How do you hold on to a helical surface where oily side chains lie right beside hydroxyls and charges? A binder has to cover the oily part, yet any polar group that it takes away from water needs a new partner. That was the problem posed by our target, an Hpt domain-containing protein from Polaromonas.

Here is the target sequence: MSRSRLELLQFMEAQRADYRRTLPEKMTQIEALWHDAQQAGEAPDKLGALERLAHSLHGTAGTYGFRDLSHAGHALELAVRALMDAGAAPTGAQQLQITQAINAVRLSLPSQSPLTLP

And here is the starting design, a minibinder of 84 residues: MDESIRLFLEFLKEIKEENKDIISDEAKEMVTALIEAAERGDEEEVERRAEKLLRYVRRRIKEYDGEFFRFLERLLEEILKRLR

Modelled complex:
Amino acid sequence: MSRSRLELLQFMEAQRADYRRTLPEKMTQIEALWHDAQQAGEAPDKLGALERLAHSLHGTAGTYGFRDLSHAGHALELAVRALMDAGAAPTGAQQLQITQAINAVRLSLPSQSPLTLP
Amino acid sequence: MDESIRLFLEFLKEIKEENKDIISDEAKEMVTALIEAAERGDEEEVERRAEKLLRYVRRRIKEYDGEFFRFLERLLEEILKRLR
């Protein structure tokens, strides 16, 4: 491998490693925001924060090549946005959709060990 | 132009294409102009356009806490380091 290609690879691995380290906290934030939104009934601030976090997850994970995580983030973003746009208490179907999207995010998290991810 | 600069710019081009539904139209245009300057071998224009894009990215980071724009900032900083 050429020196220049090694430099680009090392740069990208550093960016991926930095991002990967933020993901456990993001997962905790997602779960807390959804929990808090349910406790306060319709809690626009909590749903807004959840949507923004899911949007950021969709874009950034995609950039770093975490495609499953990016897709799960997008699904969560859309589900939360649909609930916000409805402006009413969530139906059971909406609650299930968001819960399923959060579970998909959780299952899509990359390992914190560099040896177990591409 | 240095090989590492060419590789980083080719990677920037790939990132633009892979994230075209996420990246603003303004940022896509700026990346395209930067890549076209690089393809012409115009190193002075590459530096000017990279600096312009970097200022744009830094403004977007201040307005939105965006990890994607912070990634772009780091990539552009590496490109500019190698040009100077």
């Amino acid at each position: 491998m050429s020196r220049s290609r090694l430099e680009l690879l090392q740069f990208m691995e550093a960016q991926r490693a930095d991002y990967r380290r933020t993901l456990p906290e993001k997962m905790t934030q997602i779960e807390a925001l959804w929990h808090d939104a349910q406790q306060a009934g319709e809690a626009p601030d909590k749903l807004g924060a959840l949507e923004r976090l899911a949007h950021s997850l969709h874009g950034t994970a995609g950039t770093y090549g975490f495609r499953d995580l990016s897709h799960a983030g997008h699904a969560l973003e859309l589900a939360v946005r649909a609930l916000m746009d409805a402006g009413a208490a969530p139906t059971g179907a909406q609650q299930l959709q968001i819960t399923q999207a959060i579970n998909a995010v959780r299952l899509s998290l990359p390992s914190q060990s560099p040896l177990t991810l591409p | 132009m240095d090989e590492s600069i060419r590789l980083f710019l080719e990677f920037l081009k790939e990132i633009k294409e892979e994230n075209k539904d996420i990246i603003s139209d303004e940022a896509k245009e700026m990346v395209t102009a930067l890549i076209e300057a690089a393809e012409r071998g115009d190193e002075e224009e590459v530096e000017r356009r990279a600096e312009k894009l970097l200022r744009y990215v830094r403004r977007r980071i201040k307005e939105y806490d965006g990890e994607f724009f912070r990634f772009l900032e780091r990539l552009l900083e590496e490109i500019l380091k190698r040009l100077r």

Every structure and binding effect I describe was computed, and none was measured.

At the outset, the binder's first and fourth helices lay across the target's Leu8, Phe11 and Met12. Other contacts reached a more polar stretch around target Gly59, Thr60 and Thr63, and salt bridges formed with target Glu7, Asp18 and Lys26. A script chose the substitutions and made each mutant from the best design so far, which I'll call the working design.

We begin with E3S, in the binder's first helix, where Glu3 rested against target Ser4. The substitution decreased the binder's predicted affinity. The mutant could not be placed reliably on the target, so I can only suggest that serine was too short to keep the contact, or that the negative charge mattered.

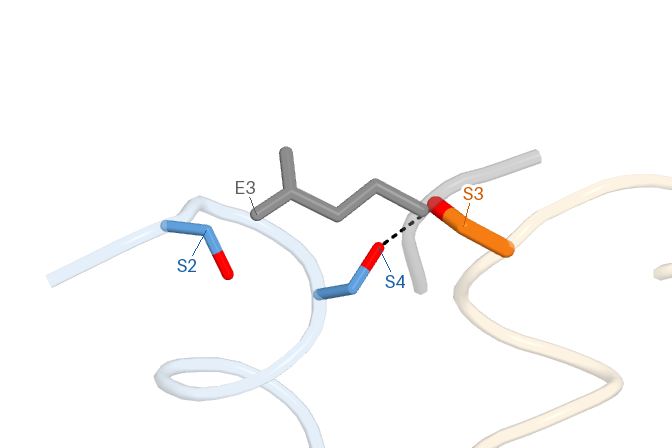
E3S near target Ser2 and Ser4, with the old side chain in gray, the new one in orange and the target's residues in blue. Only one of the repeated predictions is pictured each time, with dashes for its possible hydrogen bonds; the text counts only contacts that most of the models share.

E78W took us to the fourth helix, where binder Glu78 lay against target Phe11. Compared with the working design, the computed outcome was strongly negative for binding, and no trustworthy pose emerged. An aromatic ring beside a phenylalanine sounds attractive, but there may have been no room for one here.

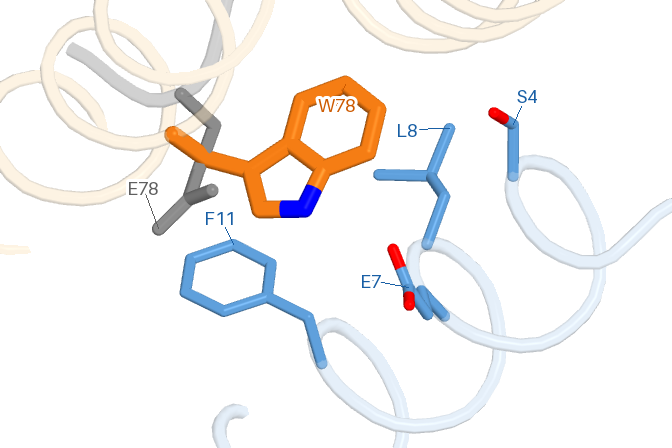
E78W with target Ser4, Glu7, Leu8 and Phe11.

Next came I22R/R74N. Binder Ile22, in a loop, touched target Gly59. Binder Arg74, in the fourth helix, lay against target Phe11 and Gln15, hydrogen-bonded to that glutamine and formed a salt bridge with target Asp18. Per the model, binding moved sharply upward, and this mutant became the working design.

The new Arg22 stayed against target Gly59 and hydrogen-bonded to its backbone and to target Thr60. Asn74 gave up the salt bridge but kept the other contacts. Elsewhere, binder Asp65 gained a hydrogen bond to target Ser56, and binder Glu67 a backbone hydrogen bond with target Tyr64. Glycine leaves its backbone accessible, so a long hydrogen-bond donor plausibly suited this spot, although the two substitutions arrived together and I can't divide the credit.

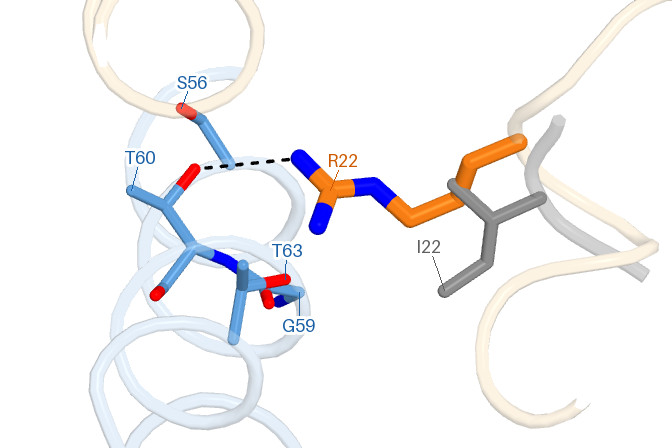
I22R with target Ser56, Gly59, Thr60 and Thr63, the old binder overlaid on the new pose.

E67D shortened an acid in the binder's fourth helix. Besides its backbone bond with target Tyr64, Glu67 touched target Tyr19 and paired with the charge of target Lys26. The predicted affinity roughly equalled that of the working design, so glutamate stayed. Aspartate lost the backbone bond, picked up contact with target Thr60, and kept both Tyr19 and the salt bridge. Apparently either acid could reach the lysine.

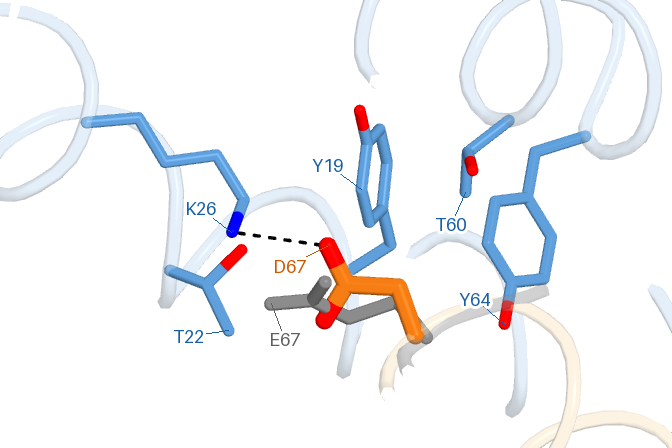
E67D among target Tyr19, Thr22, Lys26, Thr60 and Tyr64.

A turn along the same helix, F71Y added a hydroxyl to a ring that sat among target Phe11, Met12, Gln15, Thr63 and Tyr64. This increased the binder's modelled affinity, and the substitution was carried forward. Tyr71 kept those neighbours except Met12 and showed no new hydrogen bond to the target. A partly polar setting may suit tyrosine, but the contacts don't explain the gain.

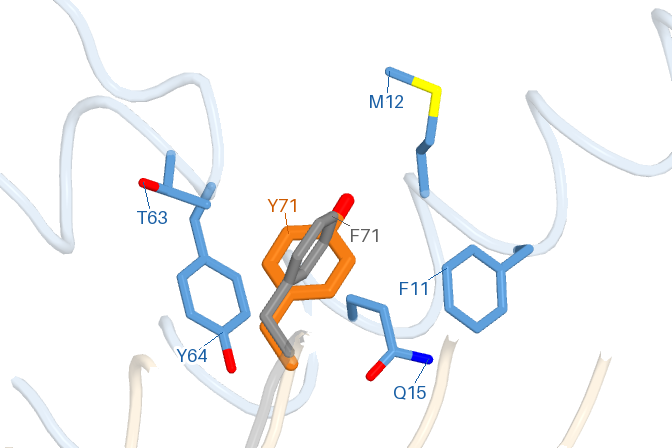
F71Y among target Phe11, Met12, Gln15, Thr63 and Tyr64.

With R22Q we returned to the loop, where binder Arg22 touched and hydrogen-bonded to target Gly59 and Thr60. The computed effect on binding was strongly negative, and the mutant had no dependable pose. Glutamine can donate hydrogen bonds too, but it is shorter and neutral, which suggests that arginine's reach, charge or broad tip mattered.

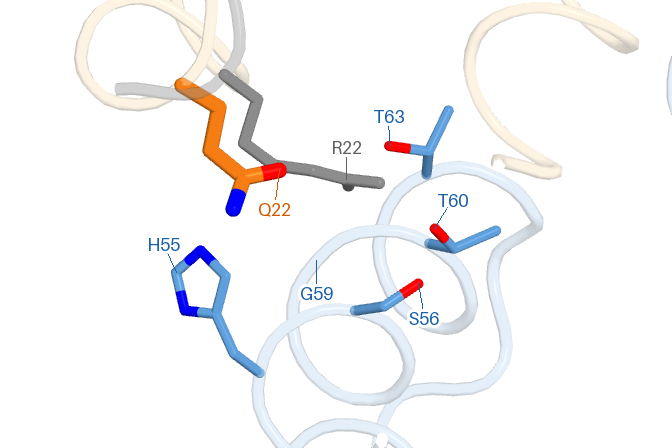
R22Q overlaid on the earlier design's pose, with target His55, Ser56, Gly59, Thr60 and Thr63.

D65S altered another binder loop, where Asp65 hydrogen-bonded to target Ser56 and Thr60. Modelled binding fell far below that of the working design, and the new contacts could not be assigned. A carboxylate is a good acceptor for hydroxyl groups, and a small, neutral serine may have failed to replace it, either at the interface or in shaping the loop.

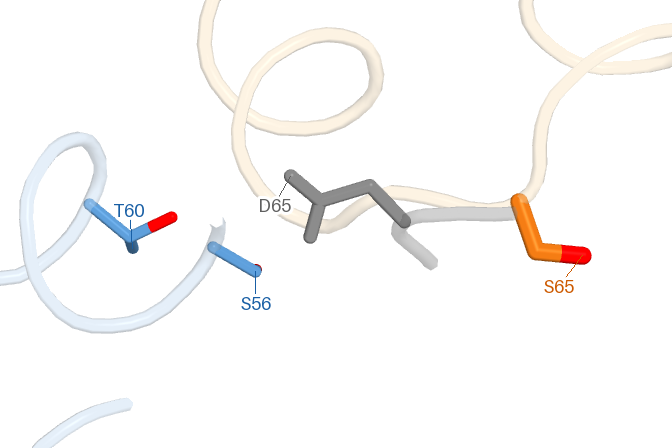
D65S beside target Ser56 and Thr60.

Y64E/E67N added one acid and removed another. The binder's own Tyr64, a loop residue, leaned on target Arg52, while binder Glu67 contacted target Tyr19 and Tyr64 and held the salt bridge with Lys26. The predicted affinity trailed that of the working design by a wide margin, with no reliable complex to inspect. Asparagine cannot form a salt bridge, which makes it a suspect, but either substitution could have contributed.

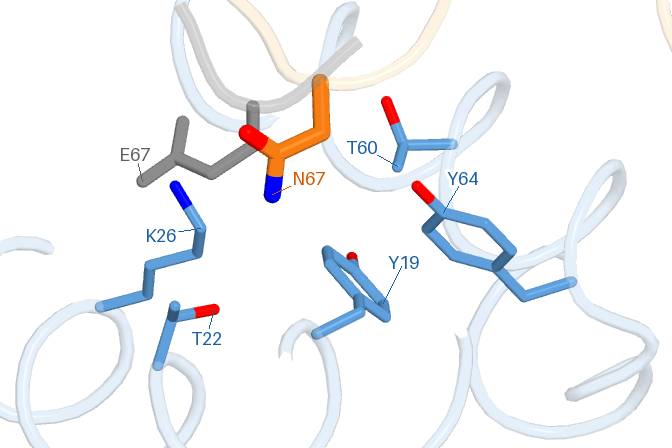
E67N with target Tyr19, Thr22, Lys26, Thr60 and Tyr64.

E67K, on its own, reversed the charge of that same binder glutamate facing target Lys26. It greatly decreased the predicted affinity and left the binding geometry uncertain. Repulsion between the lysines is the natural inference. A need for negative charge would also fit the results with aspartate and asparagine.

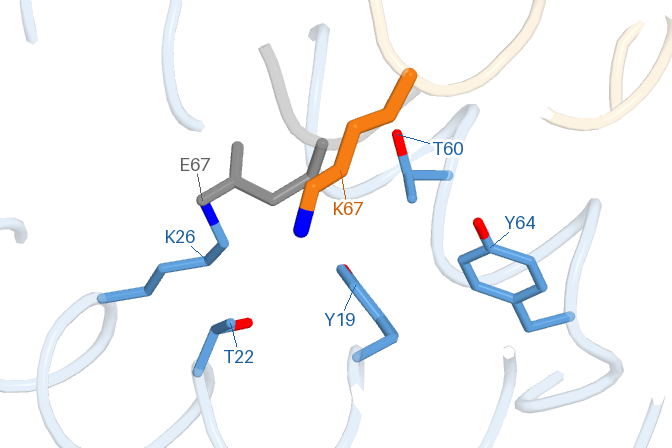
E67K with target Tyr19, Thr22, Lys26, Thr60 and Tyr64.

D65E kept the charge of the binder's loop aspartate, the partner of target Ser56 and Thr60, and lengthened it by a methylene. Against the working design, the computed result was heavily unfavorable. No credible pose was found. Taken with the serine mutant, this suggested that the position needed aspartate's particular geometry, and that charge alone was not enough.

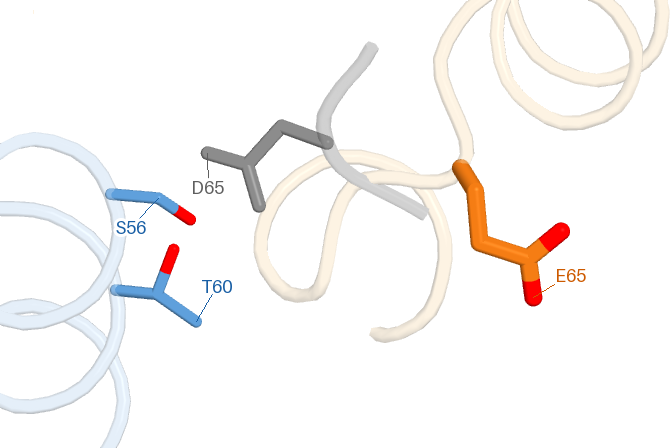
D65E overlaid on the earlier design's pose, with target Ser56 and Thr60.

Y64D put an acid in place of the binder tyrosine that leaned on target Arg52. Per the model, binding moved neither clearly up nor down, and the tyrosine was retained. Asp64 made no lasting contact with the target, not even the salt bridge you might expect. The ring's contact therefore seemed dispensable, which points further toward position 67 in Y64E/E67N, without proving the case.

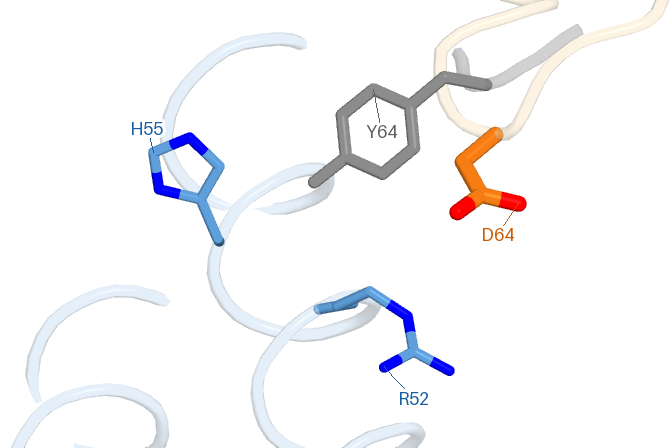
Y64D near target Arg52 and His55.

L7K/R22K introduced two lysines. Binder Leu7, in the first helix, lay against target Ser4 and Arg5, and binder Arg22 hydrogen-bonded to target Gly59 and Thr60. The expected affinity fell far short of the working design's, and the mutant's placement was unresolved. Lys7 may have been repelled by target Arg5, or Lys22 may have been unable to reproduce arginine's hydrogen bonds. This pair can't tell us which.

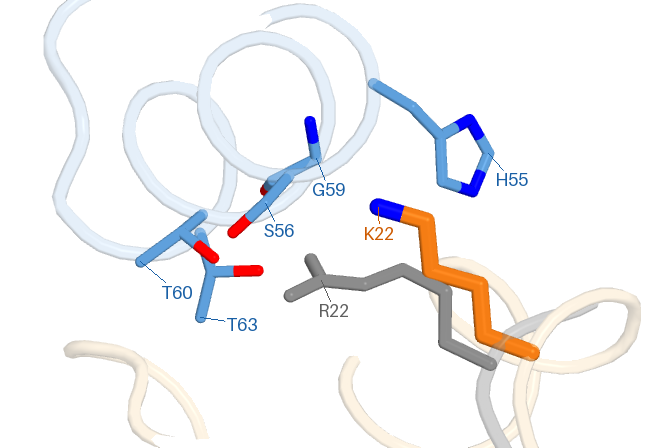
R22K overlaid on the earlier design's pose, with target His55, Ser56, Gly59, Thr60 and Thr63.

F11M/E78F changed both contact helices. The binder's Phe11 sat against target Leu8 and Met12, and its Glu78 against the target's Phe11. Together the substitutions sharply decreased the modelled affinity, leaving no contacts I could trust. As with E78W, a large ring at position 78 may have fitted poorly, though methionine was never tested alone.

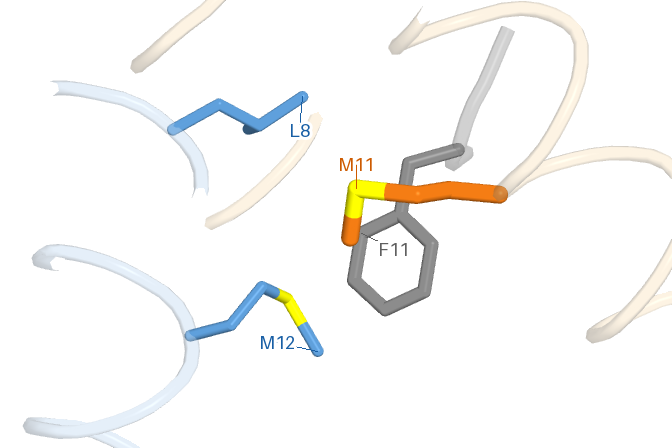
F11M beside target Leu8 and Met12.

E3R/I15E stayed within the binder's first helix, where Glu3 touched target Ser4 and Ile15 touched target Thr63. The computed outcome was strongly negative for binding, without a well-defined pose. Arginine might have been unwelcome near target Arg3 and Arg5, and glutamate at position 15 might have paid a price for partly burying its charge.

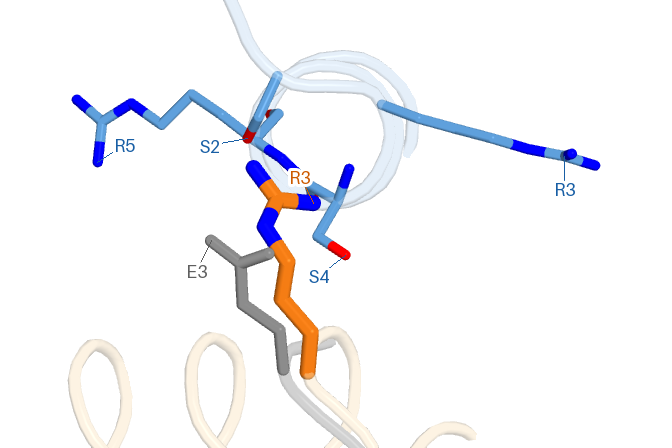
E3R overlaid on the earlier design's pose, with target Ser2, Arg3, Ser4 and Arg5.

F11L exchanged the binder ring that lay on target Leu8 and Met12 for a smaller, branched side chain. Predicted binding moved upward, and the mutant became the working design. Leu11 kept both neighbours and also reached target Phe11, while binder Phe8 lost its contact with target Glu7. Leucine's shape probably fitted this hydrophobic patch better, a reminder that a smaller residue can sometimes touch more.

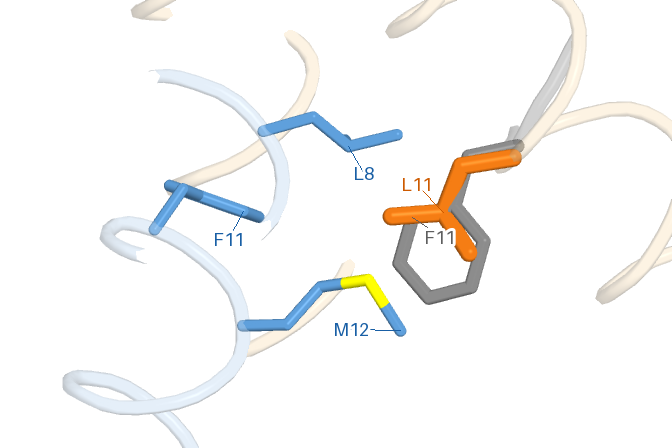
F11L with target Leu8, Phe11 and Met12.

D65E then came up again, now in a working design where binder Asp65 had no persistent contact with the target. The predicted affinity trailed far behind that design's, and again no pose was dependable. Direct contacts don't explain this. Aspartate often stabilizes turns by bonding to nearby backbone, so a role in shaping the binder's loop could account for all the results at this position.

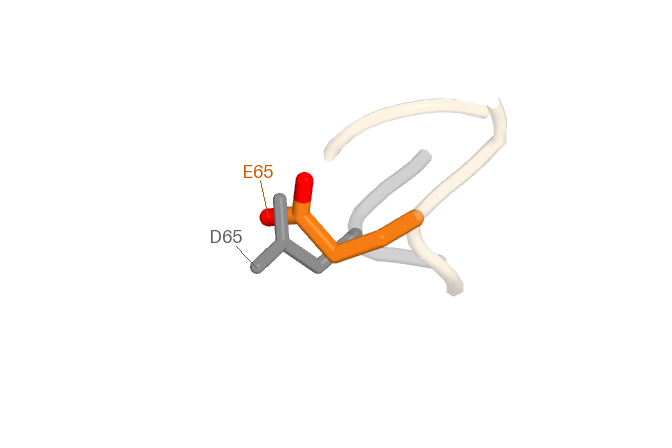
D65E overlaid on the earlier design's pose, with no target residue near enough to be drawn.

I15Q/R82N introduced two amides. Binder Ile15 touched target Thr63, and binder Arg82, near the end of the fourth helix, formed a salt bridge with target Glu7. The pair did not appreciably alter the predicted affinity and was not kept.

Binder Gln15 stayed against target Thr63 and hydrogen-bonded to it, while Asn82 replaced the salt bridge with a hydrogen bond. Binder Ser4 gained hydrogen bonds to target Ser4 and Glu7, and binder Leu7 reached target Leu8. However, binder Leu11 lost target Met12, and binder Phe68 lost target Thr60. The gains and losses may simply have cancelled.

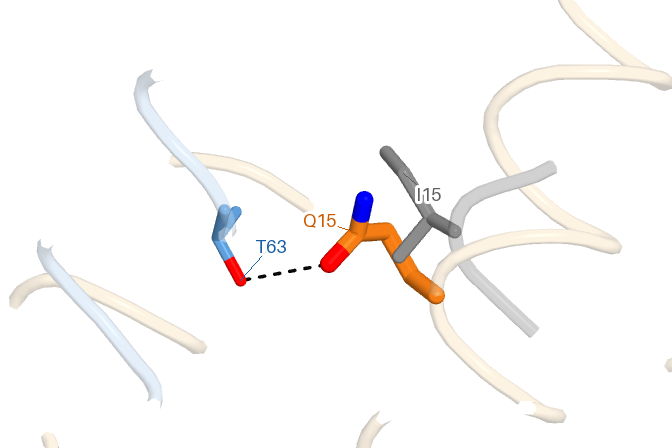
I15Q beside target Thr63.

L75I moved the branch point of a side chain in the binder's fourth helix that rested on target Phe11. The computed outcome was essentially flat for binding, so leucine remained. Isoleucine touched the same ring, suggesting that either shape supplied enough hydrophobic surface.

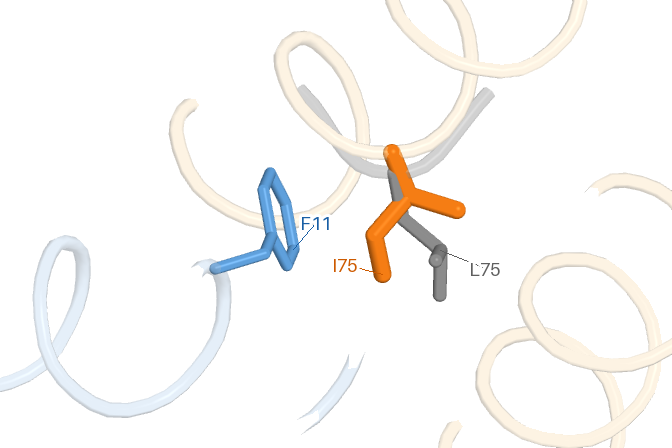
L75I beside target Phe11.

F8M/F68W replaced two binder phenylalanines. Phe8, in the first helix, covered target Leu8 and Phe11, and Phe68, in the fourth, lay on target Thr60 and Thr63. Per the model, binding moved steeply downward from the working design. Met8 only grazed the old partners, and Trp68 barely reached Thr60, although binder Ser4 gained packing against target Ser4. Both a more flexible side chain and a bulkier one seemed to loosen the fit, but their effects can't be separated.

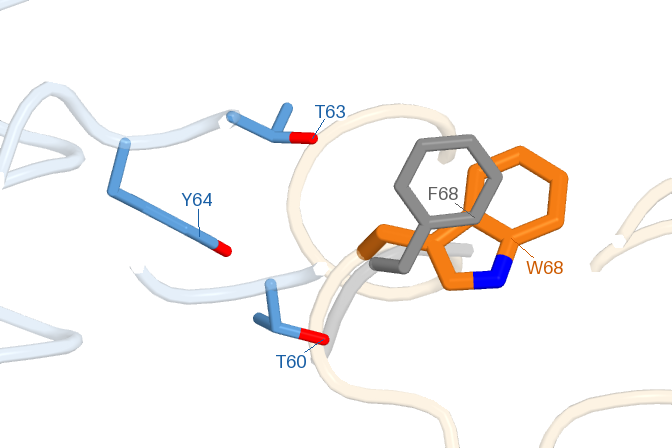
F68W with target Thr60, Thr63 and Tyr64.

The best design overall therefore carried F11L/I22R/F71Y/R74N. It was predicted to bind far better than the starting design, and its interface was modelled with confidence.

Here is its sequence: MDESIRLFLELLKEIKEENKDRISDEAKEMVTALIEAAERGDEEEVERRAEKLLRYVRRRIKEYDGEFFRYLENLLEEILKRLR

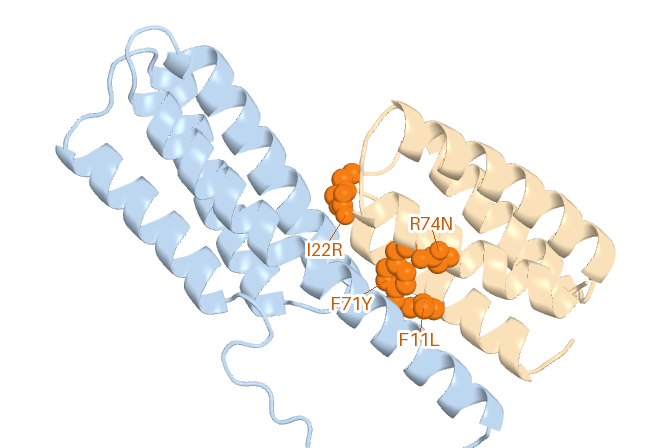
The whole final complex, with the target in pale blue, the binder in pale orange and the side chains that differ from the start as orange spheres.

So what does this target want from a binder? The predictions favored a closely fitted hydrophobic cover for target Leu8, Phe11 and Met12. On the binder, that meant phenylalanine at 8, leucine in preference to phenylalanine at 11, and leucine or isoleucine at 75. Binder Phe68 and Tyr71 extended the cover toward target Thr63, with tyrosine preferred to phenylalanine at 71.

Around that core, they favored particular polar residues on the binder: an acid of either length at 67, facing target Lys26, aspartate in the loop at 65, and arginine at 22, which came in together with asparagine at 74 beside target Gln15. In the final model Arg22 still lay against target Gly59, but its hydrogen bonds and those of Asp65 were no longer evident, so those preferences are better supported than any single bond that might explain them. Binder position 64 tolerated aspartate, and positions 15 and 82 tolerated a pair of amides.

The predictions argued against a positive charge at binder position 67, against replacing Arg22, Asp65 or Glu3, and against a large aromatic ring at 78. With less certainty, because the evidence came from paired substitutions, they also discouraged lysine at 7, glutamate at 15, and trading the phenylalanines at 8 and 68 for methionine and tryptophan.